Edits to a minibinder against an actinomycete cyclase

The target was a cyclase from Actinomycetes.

Target sequence: MTQVQIECLVKGFPRQEVYETLKDADVYRRNAPDRVKSVETAASLDGKGAVTDWEVYFRNGLLAWSEQDFYDDEACVLSFEQIDGDFDTFEGSWVAADGDEPDEVKLVFRADFDFGVPSLESIVAPVAVRVLTQTMSNIVLQVFPGSSIVQ

Starting binder sequence: MITIPIKFKFYKIDDDDDDDDDNIIDVVVNIEADDDDGFIYFRHIKNALLKIEKELRKKYGKIRLLSITEDDDGEILFEYEKN

Folding the sequences together gives this model.
Amino acid sequence: MTQVQIECLVKGFPRQEVYETLKDADVYRRNAPDRVKSVETAASLDGKGAVTDWEVYFRNGLLAWSEQDFYDDEACVLSFEQIDGDFDTFEGSWVAADGDEPDEVKLVFRADFDFGVPSLESIVAPVAVRVLTQTMSNIVLQVFPGSSIVQ
Amino acid sequence: MITIPIKFKFYKIDDDDDDDDDNIIDVVVNIEADDDDGFIYFRHIKNALLKIEKELRKKYGKIRLLSITEDDDGEILFEYEKN
Repeated sequence: MTQVQIECLVKGFPRQEVYETLKDADVYRRNAPDRVKSVETAASLDGKGAVTDWEVYFRNGLLAWSEQDFYDDEACVLSFEQIDGDFDTFEGSWVAADGDEPDEVKLVFRADFDFGVPSLESIVAPVAVRVLTQTMSNIVLQVFPGSSIVQ
Repeated sequence: MITIPIKFKFYKIDDDDDDDDDNIIDVVVNIEADDDDGFIYFRHIKNALLKIEKELRKKYGKIRLLSITEDDDGEILFEYEKN
């Protein structure tokens, strides 16, 4: 099991706006087109989630999966877990919380994943950690000007 | 759908032998790739690796995967990273 965690400080944007921006799956494709080959979302009928299908460039390869997204709009928590795809397990969250200062949002991305093949984990997991960390950090910095990465 | 020859490089683990070059095994298989950009779907790499490792473990015992590369132009998809 491999873990990634990214803590961001976002200034000048309301907490709800930070959350709603990251809930929009197209934000990732628009702000990382060299990484996100495709993303398609089918919202649930009750508005509490979606099924999202991803294709993501990963070195010279493609990762593809479908995930169940869970929206907690009041807590500003976006959770996800793989239904089917190239991971063995894949789950995580974005959490937007009030920061230490009045105009700050503490934004935390967390993901846990496993490819299900031990020999592949030793070669691939360090790359996946680096790619996911760099991609998510760059998206936050691009979408929320003036933000910073703590972790 | 196109196919690209992919080389899986392994090391045979021998308890009493530390010679590096004699313990290298290369296995090349053709793997389906995306028509538009030639990128290899990870699921195909994963499935090929599982099949290769099963056969190599039967023949050689303990093995370690060192790298996965495109055979025809040497592009490195994955390799063991140094710290």

All structures and effects on binding described here were computed by a predictive model, and none was measured in the laboratory.

Design 1, K46→F + L49→S in the binder's helix, was a poorer predicted binder than the starting sequence, which remained the working design. K46 had hydrogen-bonded to the backbone of target D86 and F115 while lying against V117 and L120. Phenylalanine touched target L63, F115 and L120 but could not donate those bonds, and the smaller S49 still reached target L120. The missing bonds were a plausible cost, although the edits were not separated.

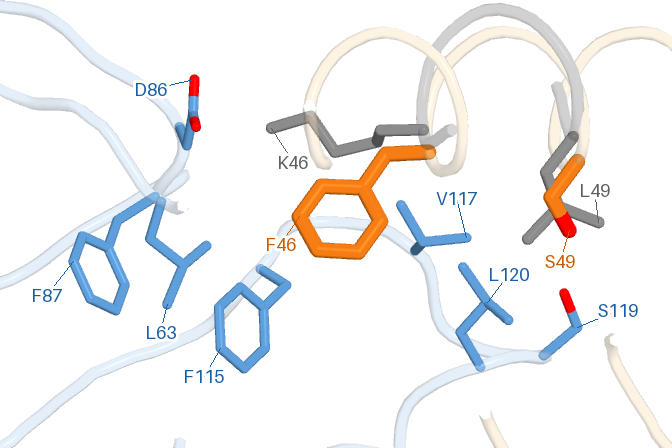
K46→F and L49→S near target D86, F115 and L120, with old side chains gray, new ones orange and target residues blue. Here and below, any dashes link polar atoms that lie close in one sampled model; the text goes by what most predictions agree on, which may be fewer bonds.

Design 2 combined I40→S + E53→D and was a much poorer predicted binder. In the loop before the helix, binder I40 had formed a backbone-to-backbone hydrogen bond with target strand residue L62, whereas serine made no lasting contact. Binder D34 and D37 also lost their salt bridges to target K37. Since D53, in the helix, kept the hydrogen bond to target S119, a loosened loop seemed the likelier cause.

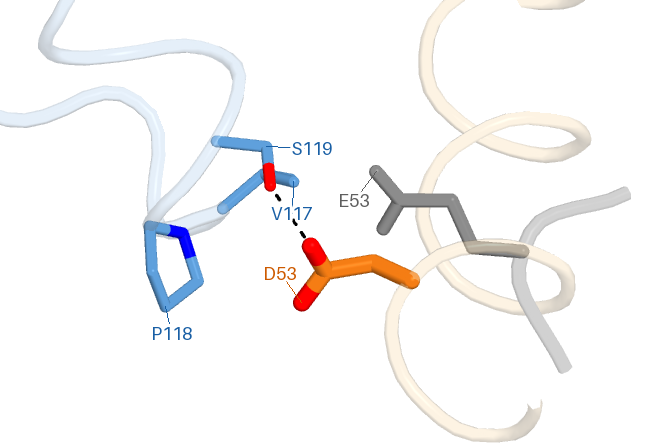
E53→D beside target V117, P118 and S119.

With R43→V + E70→P, design 3 was about as good a predicted binder as the working design, and neither edit was kept. Helix residue R43 had rested against target D86, which valine only grazed. Proline in the third strand gave up a marginal contact with target N60. Neither original side chain appeared essential.

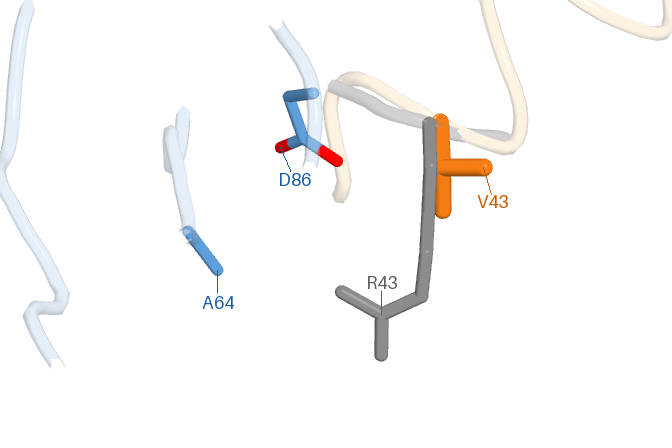
R43→V with target A64 and D86.

Design 4, Y41→V + F78→Y, was a poorer predicted binder. Valine in the binder's loop gave up most of Y41's contact with target L62. In the fourth strand, F78 had sat among target F58, R59, I123 and V124, and tyrosine retained all but R59. Reduced cover of L62 or a hydroxyl in a largely nonpolar site could have been responsible.

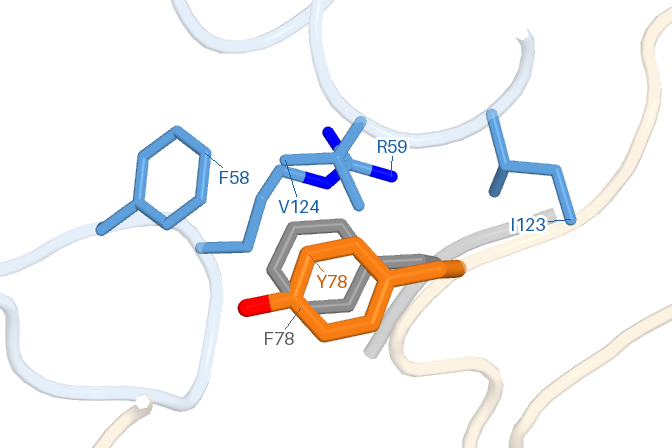
F78→Y among target F58, R59, I123 and V124.

The edits D34→W + F42→L left design 5 a comparable predicted binder and were not retained. Tryptophan removed a loop salt bridge to target K37, but binder D35 formed one instead. In the helix, leucine preserved F42's backbone bond to target L62 and its contacts with L63, D86, F115 and V124, losing L120 and adding a backbone bond to D86. A smaller hydrophobic residue thus seemed tolerable here.

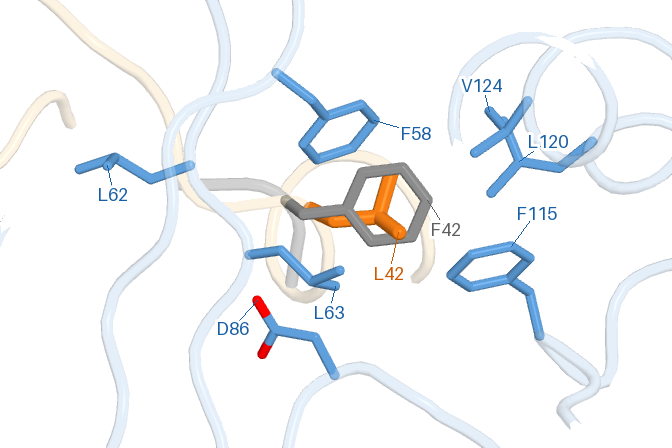
F42→L with target L62, L63, D86, F115 and V124.

Design 6 carried L66→W + E79→F and was neither a better nor a poorer predicted binder, so the working design stood. Both binder strand positions had only brushed target I123. W66 made no persistent contact and F79 merely skimmed target R59 and I123, so the added aromatic surface went largely unused.

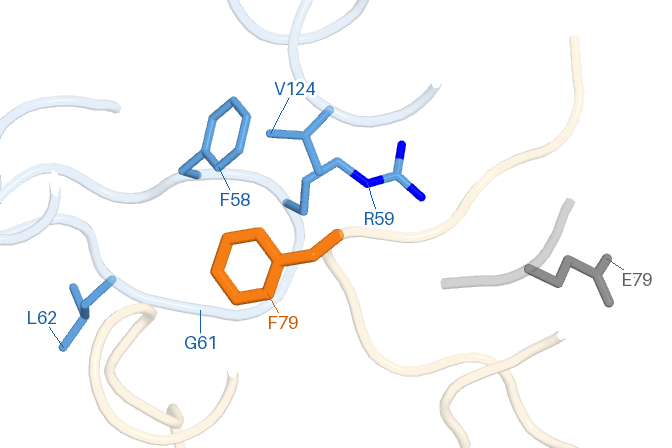
E79→F near target F58, R59 and V124, with the old binder laid onto the new pose.

Design 7, I40→M + L49→W, was a better predicted binder and became the working design. Methionine maintained the loop's backbone bond to target L62. Tryptophan kept the helix against target L120 and added a hydrogen bond to S119, which suited an indole ring offering both nonpolar surface and an NH donor. Binder F78 also reached target V127. W49 offered the more visible explanation, but a contribution from M40 could not be excluded.

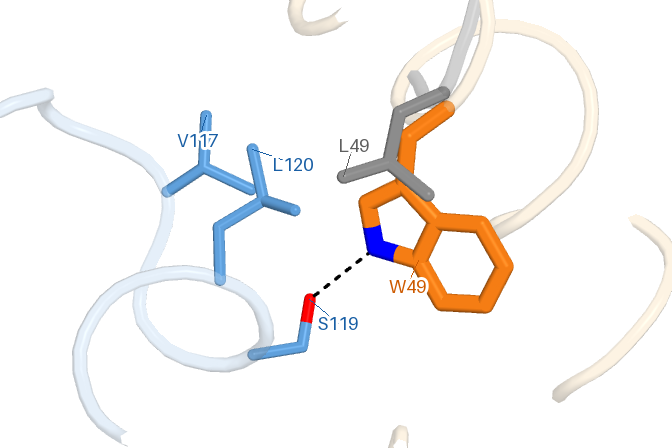
L49→W beside target V117, S119 and L120.

Design 8, K46→L + L77→K, was a poorer predicted binder than design 7. Leucine lay against target F115, V117 and L120 but lacked lysine's bonds to the D86 and F115 backbone. In the fourth strand, K77 kept a backbone bond to target R59 but lost contact with N60, and binder E81 lost its salt bridge to target R130. As in design 1, the result suggested that nonpolar contact could not replace the amine of K46.

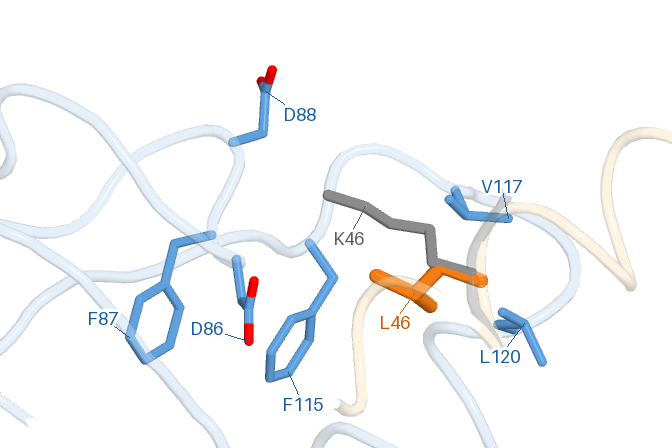
K46→L among target D86, F115, V117 and L120.

After F39→Y + L65→A, design 9 was an essentially unchanged predicted binder and was set aside. Tyrosine in the binder's loop met the same target residues as phenylalanine: Y57, N60, G61 and L62. Alanine in the third strand still touched target L120 and I123 and gained a backbone bond to S119, suggesting that this position needed little bulk.

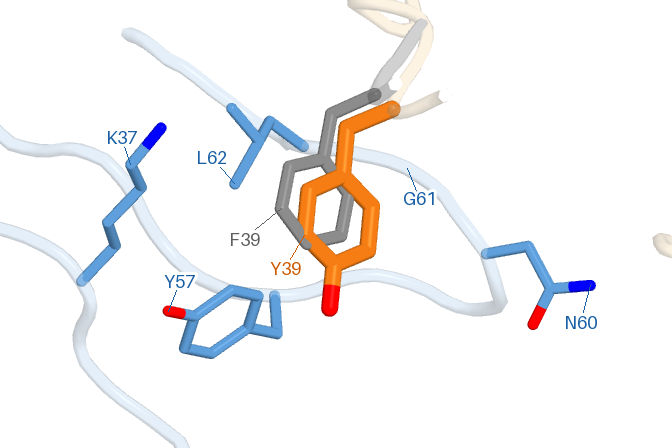
F39→Y with target Y57, N60, G61 and L62.

Y41→V + F78→I made design 10 a much poorer predicted binder. In the working design, Y41 hydrogen-bonded to target E55 and covered L62 and A64, nearly all of which valine gave up. Isoleucine retained target I123 and V124 but lost F58, R59 and V127, and binder L77 lost its backbone bond to R59. Design 4 had shared Y41→V and fallen less, on an earlier background, hinting that a short, branched residue filled the F78 site especially badly.

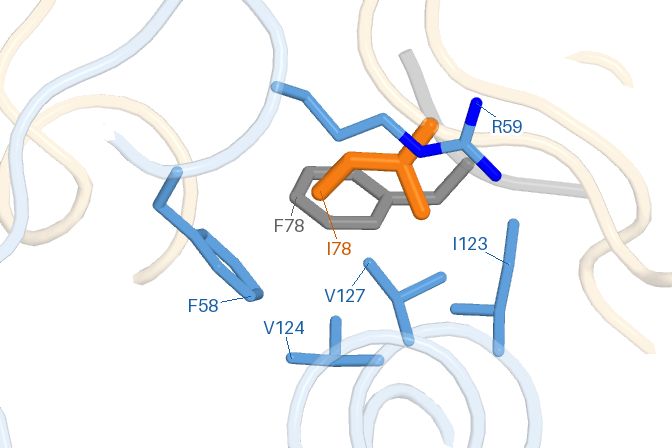
F78→I among target F58, R59, I123, V124 and V127.

Design 11, F42→Y + E70→A, was a poorer predicted binder. Tyrosine kept the side-chain contacts of F42 and added target L120, but its backbone bond to target D86 disappeared, as did the bonds from binder K46 to D86 and F115. Alanine removed a hydrogen bond that E70 now made to target N60. The added hydroxyl may have disturbed the neighboring K46 site.

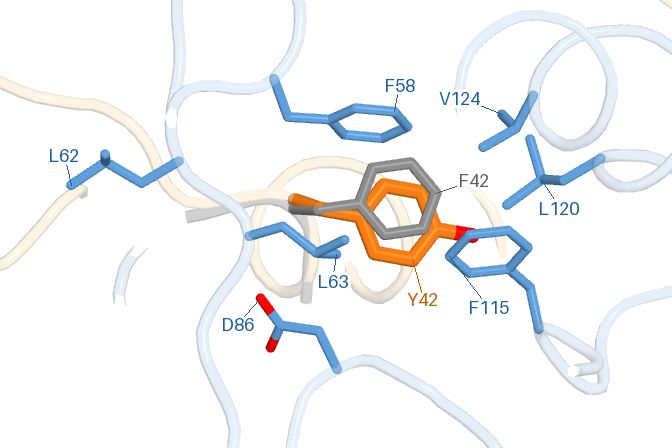
F42→Y with target F58, L63, D86, F115 and L120.

Design 12 introduced F42→W + Y80→L and was a poorer predicted binder. Tryptophan touched target L120 but no longer F58, and binder K46 lost its bond to the target F115 backbone. Loop residue 80 shifted from target I123 to S122. The larger ring may have crowded the site, although Y80→L could also have mattered.

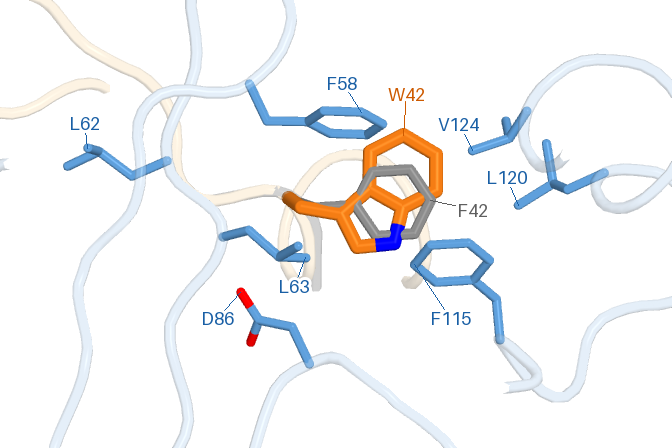
F42→W with target F58, L63, F115, L120 and V124.

For D37→T + L77→Y, design 13 was a similar predicted binder to the working design, which was retained. Threonine in the binder's loop lost the salt bridge to target K37. Y77 lay along target N60 and G61 without the backbone bond to R59, while binder E75 gained a hydrogen bond to N60. The lost bonds were apparently dispensable or offset.

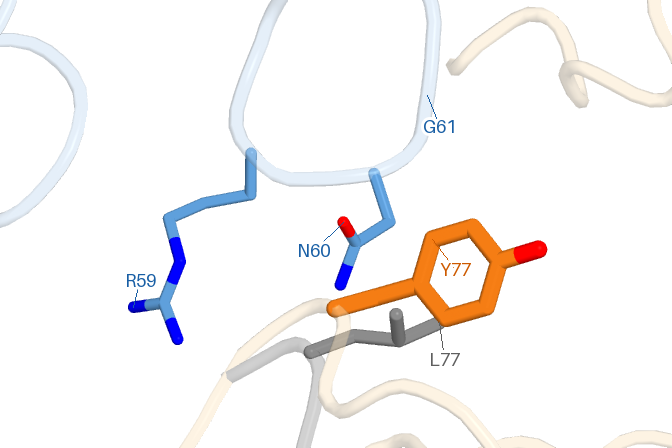
L77→Y beside target R59, N60 and G61.

Design 14, D37→N + E70→I, was an equivalent predicted binder and was not carried forward. Neutral asparagine also gave up the salt bridge to target K37. Isoleucine exchanged the hydrogen bond to target N60 for simple contact, and binder E75 bonded to N60 instead. Neither acidic side chain appeared to be required.

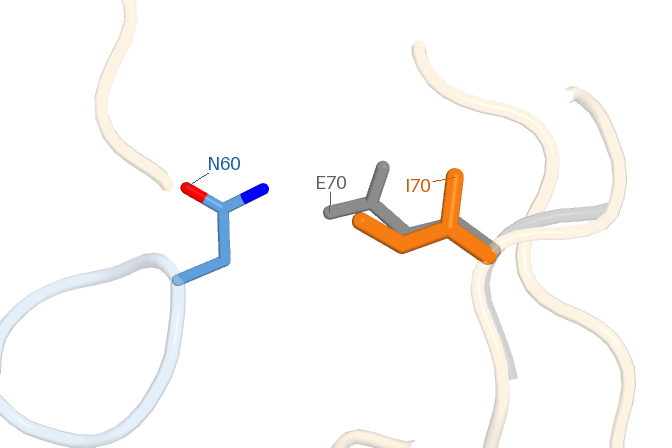
E70→I next to target N60.

The pair F42→Y + E70→R made design 15 a poorer predicted binder. Tyrosine lost target F58, and arginine had no stable partner on the target. Binder R43 lost a salt bridge to target D86, and K46 lost its bond to that residue's backbone. Because removing the E70 bond had been tolerated in design 14, the tyrosine shared with design 11 was the likelier liability.

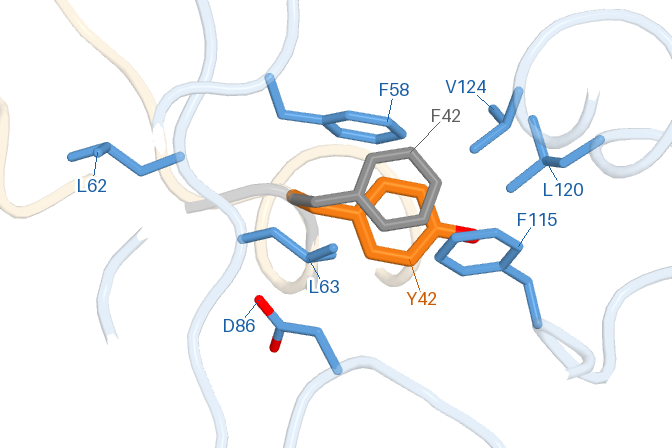
F42→Y with target F58, L62, L63, D86 and F115.

Design 16, I4→K + E75→I, was a better predicted binder and replaced design 7 as the working design. Position 4, in the binder's first strand, had no sustained target contact before or after, and loop position 75 only grazed target N60 either way. Elsewhere, binder D36 gained a salt bridge to target K37, while also approaching the like-charged E55. Both edits made the acidic binder less negative, but their own contacts did not explain the gain.

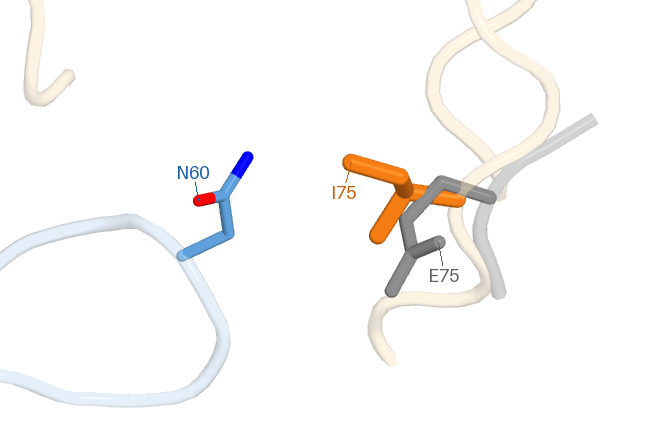
E75→I near target N60.

Design 17, L65→Y + I76→V, was a poorer predicted binder than design 16. Tyrosine touched target S119 rather than I123, and valine lost the backbone bond that loop residue I76 made to target R59. The binder's D36 also left target K37. Since alanine had been tolerated at position 65, excess bulk there was one possible cause, and the lost backbone bond another.

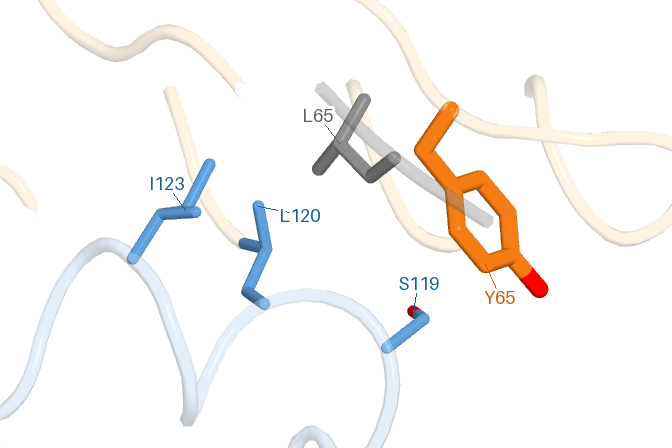
L65→Y with target S119, L120 and I123.

With L77→D + F78→M, design 18 was a poorer predicted binder. Aspartate kept the backbone bond to target R59 but lost N60, as lysine had in design 8. Methionine reached target F58, V124 and V127 but not R59 or I123, and binder D34 replaced D36 at target K37. A flexible chain probably covered this site less completely than phenylalanine, though the charge at position 77 may have contributed.

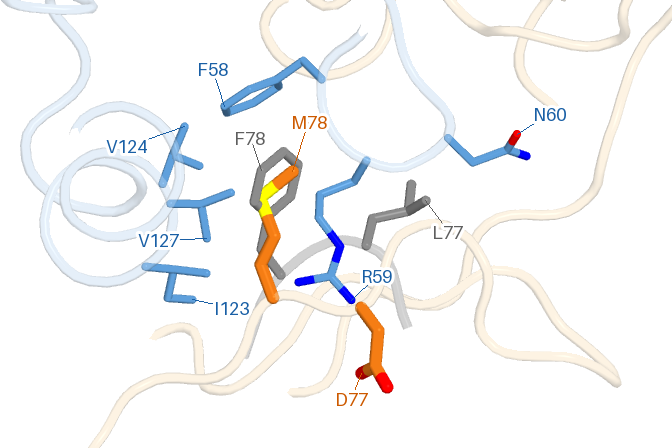
F78→M and L77→D with target F58, R59, N60, I123 and V124.

Design 19, F42→L + E81→K, was a poorer predicted binder. Leucine preserved the contacts of F42 and added target D86. Lysine abolished the salt bridge from binder loop residue E81 to target R130, and binder D34 again replaced D36 at target K37. Given that F42→L had been tolerated in design 5, the charge reversal was the more probable cause.

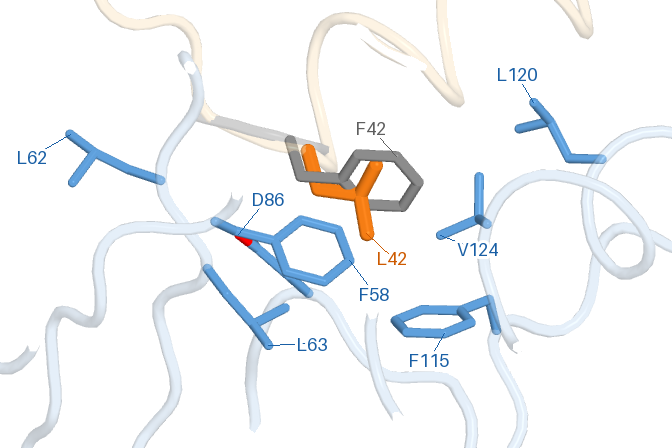
F42→L with target F58, L63, D86, F115 and V124.

Design 16 was the best overall. It carried I4→K + I40→M + L49→W + E75→I and was a much better predicted binder than the starting sequence, with a confidently modelled interface.

Final binder sequence: MITKPIKFKFYKIDDDDDDDDDNIIDVVVNIEADDDDGFMYFRHIKNAWLKIEKELRKKYGKIRLLSITEDDDGIILFEYEKN

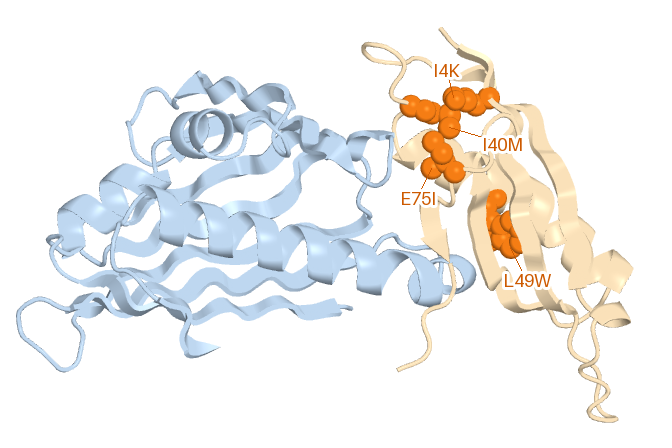
The whole final complex, with the target pale blue, the binder pale orange and side chains that differ from the start as orange spheres.

The predictions favored two hydrophobic anchors on the binder: F42 against target F58, L63, F115 and V124, and F78 against target F58, R59, I123, V124 and V127. Leucine was tolerated at position 42, whereas designs with tyrosine or tryptophan there, or with any tested replacement of F78, fared worse. Around these anchors, the favored binder residues were lysine at 46 for the target D86 and F115 backbone, tryptophan at 49 for target S119 and L120, tyrosine at 41 for target E55 and L62, and glutamate at 81 for target R130. A sizeable nonpolar residue at 40 accompanied intact backbone pairing with target L62, while binder positions 37, 43 and 70 were more permissive.

The changes to avoid, on these predictions, were hydrophobic replacements for K46, serine at 40, valine at 41, tyrosine at 65, a charge at 77 and a positive charge at 81. Because every design changed two residues together, these preferences remained inferences, best supported where several designs agreed.